# A nanobody against a Haloarculaceae death domain-containing protein

The binder covers a surface of a Haloarculaceae death domain-containing protein where a helix runs through a loop into a strand. Charged and hydrophobic side chains lie close together across this patch.

Target sequence: MDPLTPFDDDLIEQAAAEAGLDAVTLRERLVDHHDHAATTPGIDELVMEWRRFLPYEPLVERTADAYLLAVESSIWTEFGQQLSLSDTELRAIKSVHDAQARRVVDGSNFDGYDAMVLRR

Starting nanobody (VHH): QVQLAETGGGLVQPGGARTLSCAASESVSRFNNLGWYRQAPGKPRELVAEITSDGRTYYGDSLKGRFTISRDNAANTVNLQMNNLAPEDTALYYCNAFYEDEDSFGSYWGQGTQVTVSS

A model of the two together, with the target as the first chain:
């Protein structure tokens, strides 16, 4: 199954262009993030763990292809550190997730949190 | 839609015990997750306990083993036994039910029941 199924190609292309990154590179970094999230404890269990223990409701919406989540910026920072992402790469990934999530739901649903889209 | 109703709150002496009960308008066996959360004024909501459809349980770290969640399918309730209550347990306690299937999901909350621990 393609980890990038939830993302529209035009959003990836636009984020890569805005970041000065090659689009193939950005696609690889998006896959790297998904694969890291999926390895421990798996996407479904990660989402339920976050629902249990975060002090707010992280699950904003669910589509056939994805969970749309509201997360603290520190969660993204930790992914960036574990994947050894440059600041530019992390910002580009986050921008794709944010843009895709906002195509599905109104941005007020994130309430000052960062968006994250995980393939289900 | 799913209706959840909490009962069992009230004033309790320190060291006391209390059972909270949550009645659901649909069968409790249909939900993937059933749980109790609490929120004290000025604090974020926190997990108290959750029970999954397959019987696994999860508890908040601050409870030190004093609380037990159970599901009663015959009474169609999810219950929270609270023991050795202390002033820090004073909070509004909410029942939550989470449902997820292929086509949809839902998170449903009750109105809450107040537990107040005072001398």
């Amino acid at each position: 199954m393609d980890p990038l199924t939830p993302f529209d190609d035009d959003l990836i292309e636009q984020a890569a262009a805005e970041a000065g990154l090659d689009a193939v590179t950005l696609r690889e970094r998006l896959v790297d993030h998904h694969d890291h999230a999926a390895t421990t404890p798996g996407i479904d269990e990660l989402v339920m763990e976050w629902r249990r223990f975060l002090p707010y409701e992280p699950l904003v919406e669910r589509t056939a292809d994805a969970y749309l989540l509201a997360v603290e910026s520190s969660i993204w920072t930790e992914f960036g550190q574990q994947l050894s992402l440059s600041d530019t790469e992390l910002r580009a990934i986050k921008s794709v997730h944010d843009a895709q999530a906002r195509r599905v739901v109104d941005g007020s649903n994130f309430d000052g949190y960062d968006a994250m889209v995980l393939r289900r | 839609q799913v209706q959840l109703a909490e009962t069992g709150g009230g004033l309790v002496q320190p060291g006391g015990a209390r059972t909270l009960s949550c009645a659901a308008s649909e069968s409790v066996s249909r939900f993937n997750n059933l749980g109790w959360y609490r929120q004290a004024p000025g604090k974020p909501r926190e997990l108290v306990a959750e029970i999954t459809s397959d019987g696994r349980t999860y508890y908040g770290d601050s409870l030190k083993g004093r609380f037990t969640i159970s599901r009663d399918n015959a009474a169609n309730t999810v219950n929270l036994q609270m023991n050795n209550l202390a002033p820090e347990d004073t909070a509004l306690y909410y029942c939550n039910a989470f449902y997820e299937d292929e086509d949809s999901f839902g998170s449903y909350w009750g109105q809450g029941t107040q537990v107040t621990v005072s001398s």

All structures and outcomes here are computed from models of the interface, not measured. Residues are numbered sequentially along each chain, without an antibody numbering scheme. Each mutant is built on and compared with the baseline, the best design so far.

## CDR3 against the target's helix and strand

Put simply, D101Y in CDR3 is predicted to make the binder hold the target more tightly. Asp101 hydrogen-bonds through its backbone to target Arg62, whereas Tyr101 only grazes that residue, so the contacts do not explain the gain. The mutant becomes the baseline.

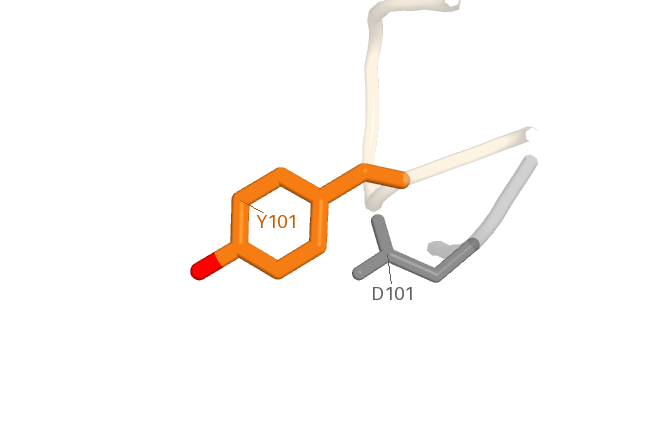
D101Y, with the old side chain gray and the new one orange; target residues, blue in close-ups, are too distant to appear. These views use one predicted model apiece and draw its polar contacts as dashes; the text follows the consensus of the predictions, so the two can differ.

Where S104E is made in CDR3, predicted affinity slips. Both serine and glutamate bond to target Arg62 through the backbone. The longer, acidic side chain may be a poor neighbor for target Glu61, and Ser104 stays.

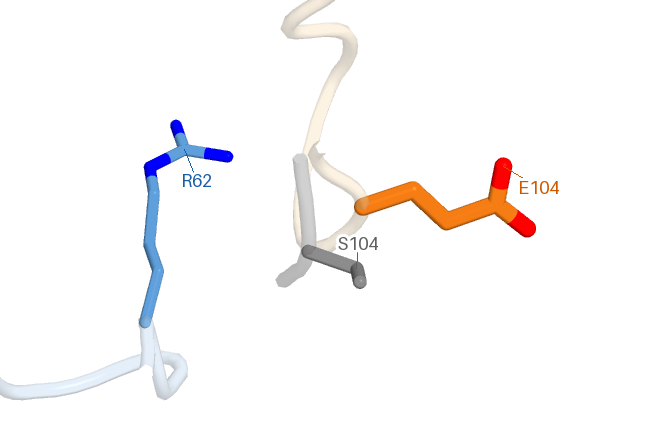
S104E beside target Arg62.

The binder bearing F98Y in CDR3 is modelled to engage the target more tightly than the baseline does. Either ring rests against target Met48, Arg51 and Leu59. Tyrosine keeps that packing and adds a hydroxyl, which may suit the partly polar surroundings. Tyr98 is carried forward.

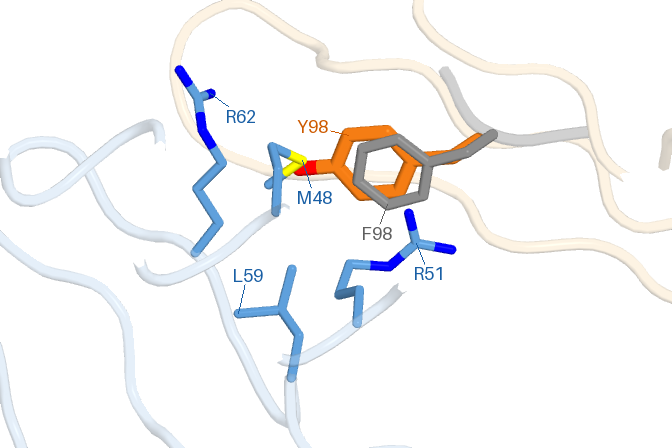
F98Y among target Met48, Arg51, Leu59 and Arg62.

## CDR2 and CDR3 positions

Here is what D54N does in CDR2: it leaves computed affinity about the same. Neither side chain holds a lasting contact with the target, which probably explains why the charge matters little. The baseline keeps Asp54.

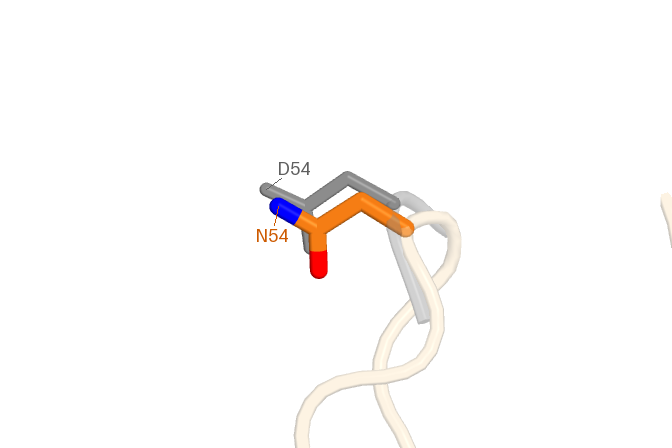
D54N, with no target residue near enough to show.

S104E, now tried with Tyr98 present, again weakens predicted binding. Glu104 retains a backbone hydrogen bond to target Arg62 but loses the backbone-to-backbone pairing that Ser104 makes with it. Binder Asp103 gains packing against target Thr63, apparently too little to compensate, and the substitution is dropped.

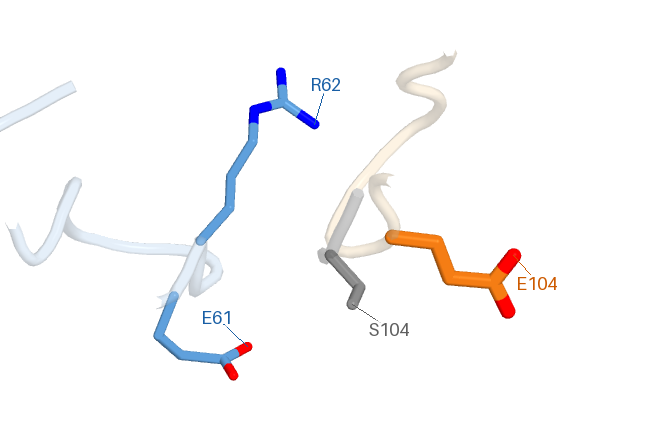
S104E beside target Glu61 and Arg62.

Where T57K is made in CDR2, expected affinity is roughly preserved. Neither threonine nor lysine settles against the target, so the added positive charge seems to have no partner there. Thr57 remains.

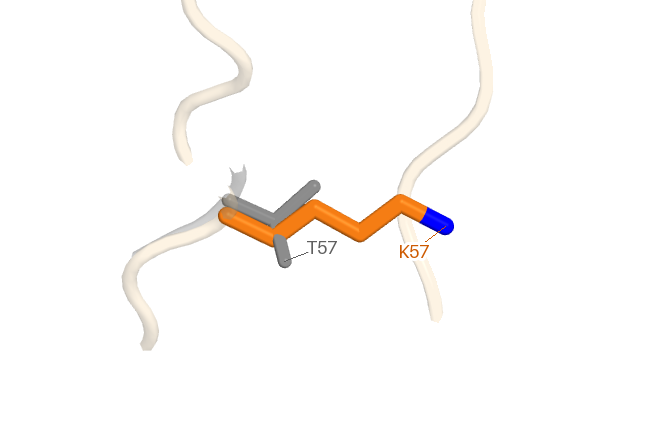
T57K, with no target residue within drawing range.

The binder bearing D54N+Y59M+Y101D+G106S is predicted to grip the target more tightly than the baseline. In CDR2, position 54 still lacks a stable contact, and Met59 brushes target Phe53 as Tyr59 does. In CDR3, position 106 has no regular partner before or after, and the restored Asp101 keeps the backbone bond to target Arg62 that Tyr101 makes in this baseline. Elsewhere, binder Glu50 gains a salt bridge to target Arg51, which may contribute. No single substitution can take the credit, and all four enter the baseline.

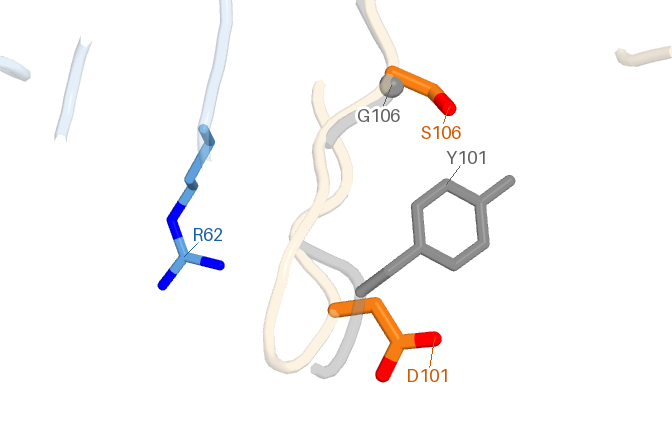
Y101D+G106S near target Arg62.

## Around target Arg62

Here is what E100Y does in CDR3: it sharply lowers predicted affinity. Glu100 lies against target Arg62 and forms a salt bridge with it, a charge pairing that a bulky, neutral ring cannot supply. The mutant has no reliably modelled binding position, so its contacts are unknown. Glu100 is retained.

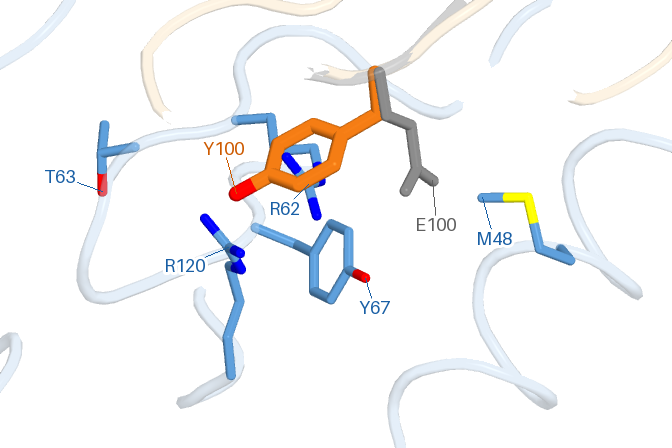
E100Y overlaid on the baseline pose, near target Met48, Arg62, Tyr67 and Arg120.

Put simply, S29L+E100Q+S104E+F105N makes modelled binding far weaker. Ser29 in CDR1 has no consistent contact, but the other three original residues all meet target Arg62, and Phe105 also covers target Leu59, Val60 and Glu61. The mutant cannot be placed with confidence and is discarded. Losing a charge and a ring together is a plausible cause, though the effects cannot be separated.

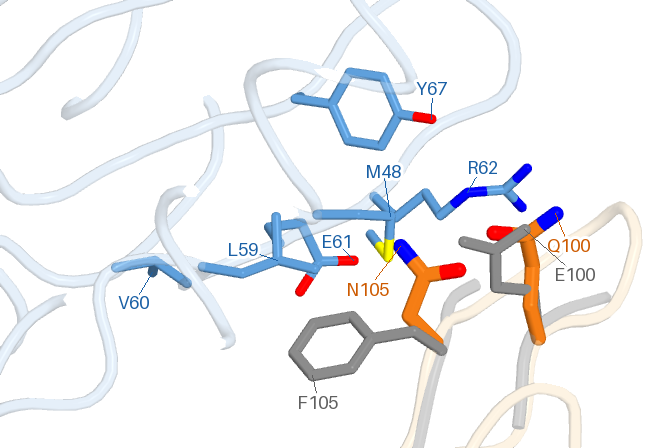
E100Q+F105N overlaid on the baseline pose, near target Leu59, Val60, Glu61 and Arg62.

Where E100L is made, computed affinity falls steeply. Leucine offers a hydrophobic surface but no charge for target Arg62, and the bound arrangement becomes uncertain. Together with the tyrosine result, this suggests that the position depends on its carboxylate. Glu100 stays.

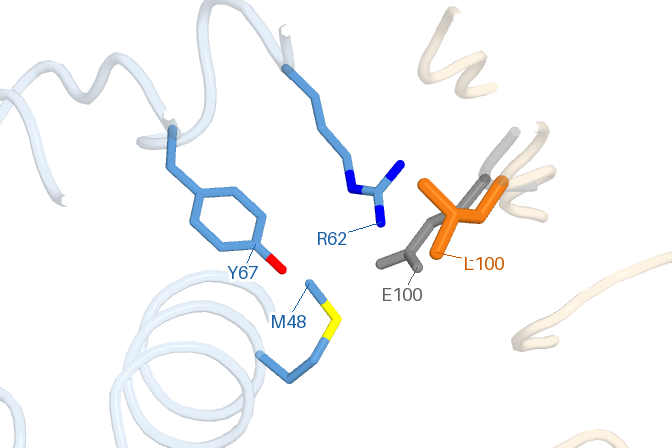
E100L overlaid on the baseline pose, near target Met48, Arg62 and Tyr67.

## The helix face and the neighboring strand

The binder bearing N33R in CDR1 is expected to engage the target far less tightly than the baseline. Asn33 lightly touches target Met48, Arg51 and Arg52, and no dependable pose emerges for the mutant. A long, positive side chain could crowd this spot and repel the target's arginines. Asn33 is kept.

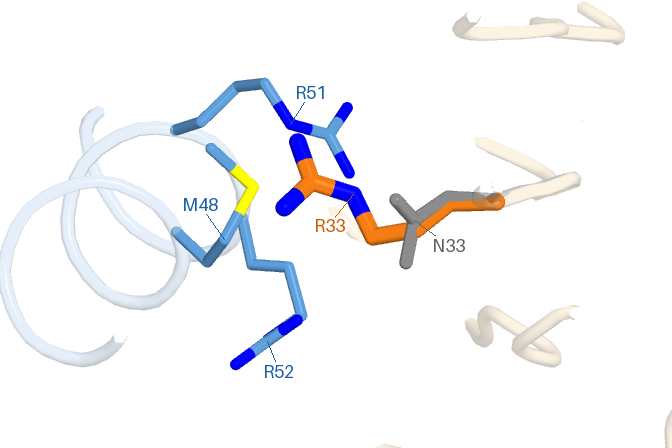
N33R overlaid on the baseline pose, facing target Met48, Arg51 and Arg52.

Here is what N33S+Y58H+S104I+F105L does: it greatly lowers predicted affinity. The substitutions span all three CDRs, altering Asn33 by the target helix, Tyr58 against target Arg52, and Ser104 and Phe105 along the target strand. The model leaves the mutant's placement unresolved, and the loss cannot be assigned to any one change. None is adopted.

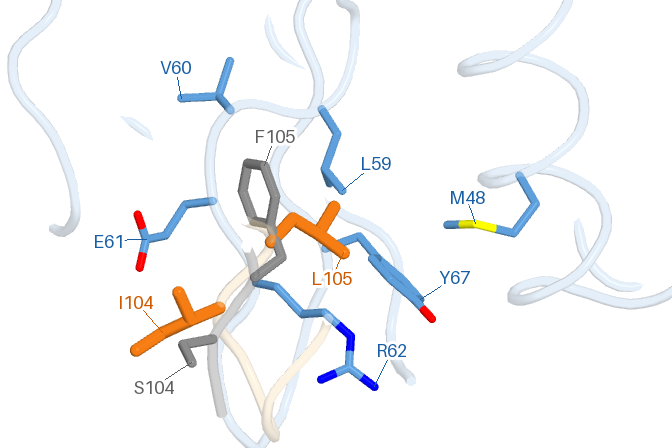
S104I+F105L overlaid on the baseline pose, near target Leu59, Val60, Glu61 and Arg62.

Put simply, F105S in CDR3 loosens the predicted hold on the target. The phenyl ring spans target Leu59, Val60, Glu61 and Arg62, while the small serine reaches only Arg62. A new hydrogen bond from binder Ser107 to target Glu57 apparently does not repay the lost packing, so Phe105 remains.

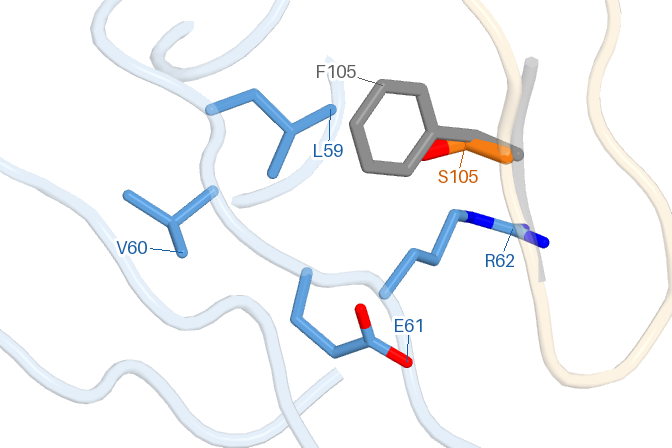
F105S along target Leu59, Val60, Glu61 and Arg62.

Where D103N is made in CDR3, modelled affinity holds about level. Asp103 leans on target Thr63 and Ala64, whereas Asn103 leans on Ala64 and hydrogen-bonds to its backbone. The trade looks even, suggesting that this charge is dispensable. The baseline is unchanged.

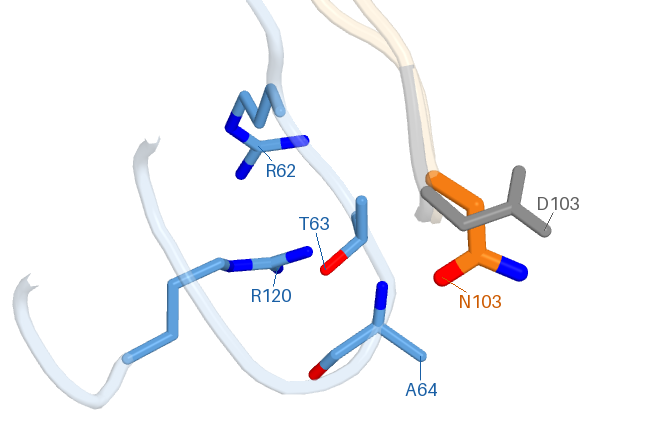
D103N near target Arg62, Thr63, Ala64 and Arg120.

The binder bearing N33T is predicted to bind far more weakly than the baseline. Asparagine's light touch on the target helix disappears. Binder Glu50 and Asn96 also lose their salt bridge and hydrogen bond to target Arg51, and framework Arg45 stops packing against target Tyr56. The branched threonine may disturb how the surrounding surface seats, so Asn33 seems to matter more than its own contacts imply. It stays.

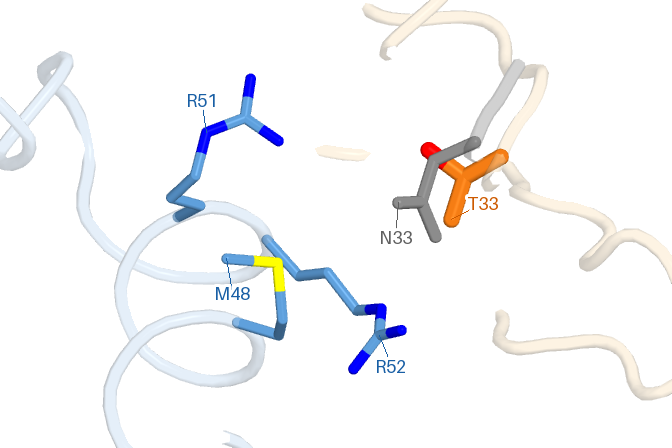
N33T facing target Met48, Arg51 and Arg52.

Here is what Y98D does in CDR3: it cuts computed affinity severely. Tyr98 covers target Met48, Arg51 and Leu59, while the mutant yields no trustworthy pose and is set aside. Although aspartate could in principle pair with arginine, this site appears to need the broad packing surface that phenylalanine and tyrosine share.

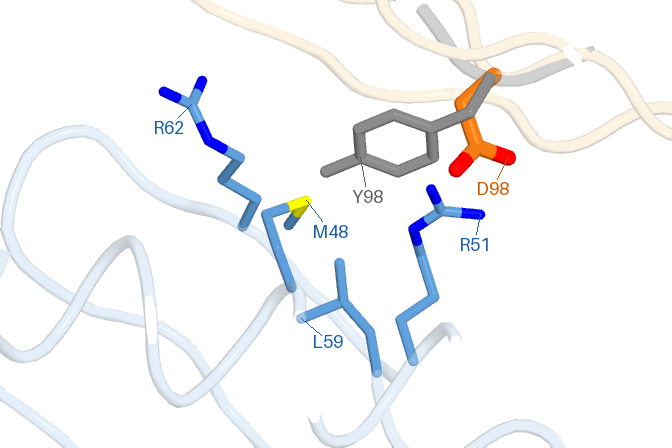
Y98D overlaid on the baseline pose, among target Met48, Arg51, Leu59 and Arg62.

Put simply, Y58A in CDR2 makes expected binding much weaker. Tyr58 lies against target Arg52, as aromatic rings often do with arginine, but alanine scarcely reaches it. Binder Glu50 loses its salt bridge to target Arg51, and framework Trp109 loses its hydrogen bond and packing with target Glu57. The ring may therefore steady the wider interface, and it is retained.

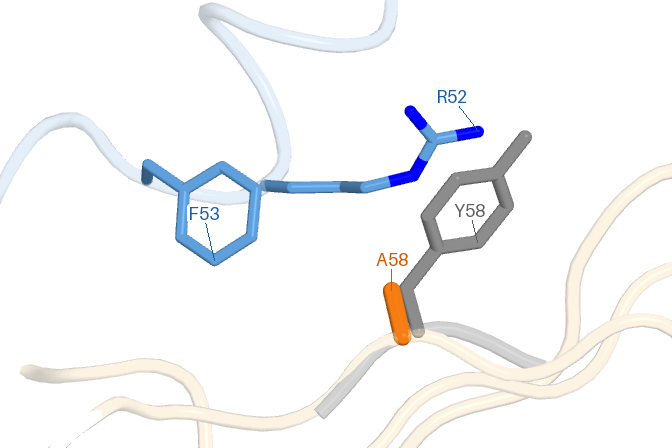
Y58A beside target Arg52 and Phe53.

Where F105V is made, predicted affinity drops. Valine still meets target Leu59, Glu61 and Arg62 but misses Val60. Binder Asn96 and Ser104 lose hydrogen bonds to target Arg51 and Arg62, respectively, and binder Asp103 leaves target Ala64, although framework Arg45 gains a salt bridge to target Glu57. Hydrophobicity without the ring's reach seems insufficient, and Phe105 stays.

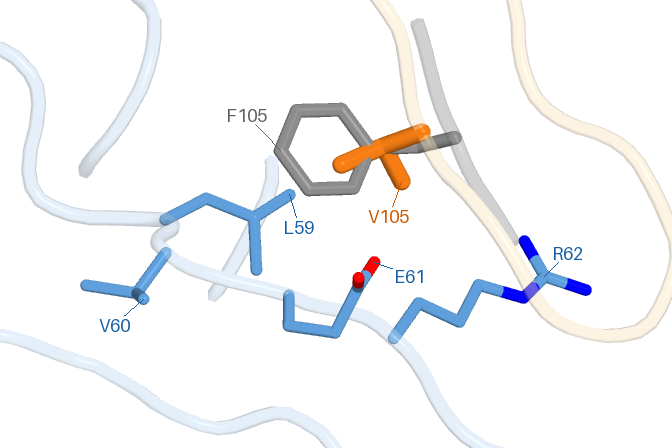
F105V along target Leu59, Val60, Glu61 and Arg62.

## The interface as a whole

The best design carries D54N+Y59M+F98Y+G106S, with position 101 back to its original aspartate. It is predicted to bind far more tightly than the starting nanobody, and its interface is modelled with confidence.

Final sequence: QVQLAETGGGLVQPGGARTLSCAASESVSRFNNLGWYRQAPGKPRELVAEITSNGRTYMGDSLKGRFTISRDNAANTVNLQMNNLAPEDTALYYCNAYYEDEDSFSSYWGQGTQVTVSS

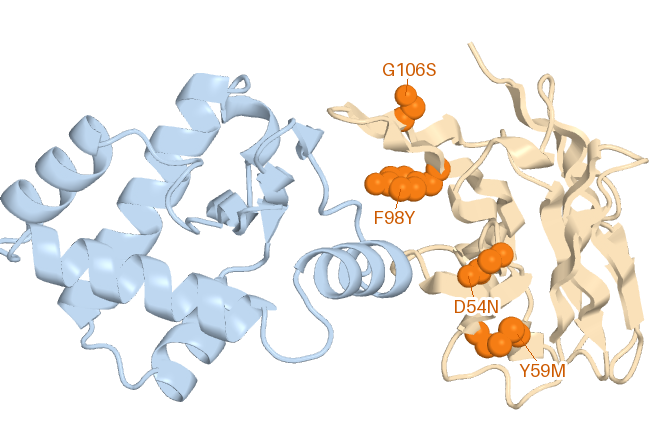
The final complex, with the target pale blue, the binder pale orange and side chains that differ from the start as orange spheres.

The predictions favor a binder that meets the target's arginines with acids and aromatic rings. Binder Glu100 pairs with target Arg62, and binder Glu50, never varied, pairs with target Arg51 and Arg52. Rings are preferred at binder positions 58, 98 and 105, covering target Arg52, the Met48/Arg51/Leu59 patch and the stretch from Leu59 to Arg62, respectively. At position 98, tyrosine is favored over phenylalanine.

The models also favor keeping the binder's compact, polar Asn33 by the helix and Ser104 along the strand, while positions 54, 57 and 103 tolerate the substitutions tried. They argue against removing the charge at 100, shrinking the rings, placing glutamate at 104 or replacing Asn33, however slight its contacts look.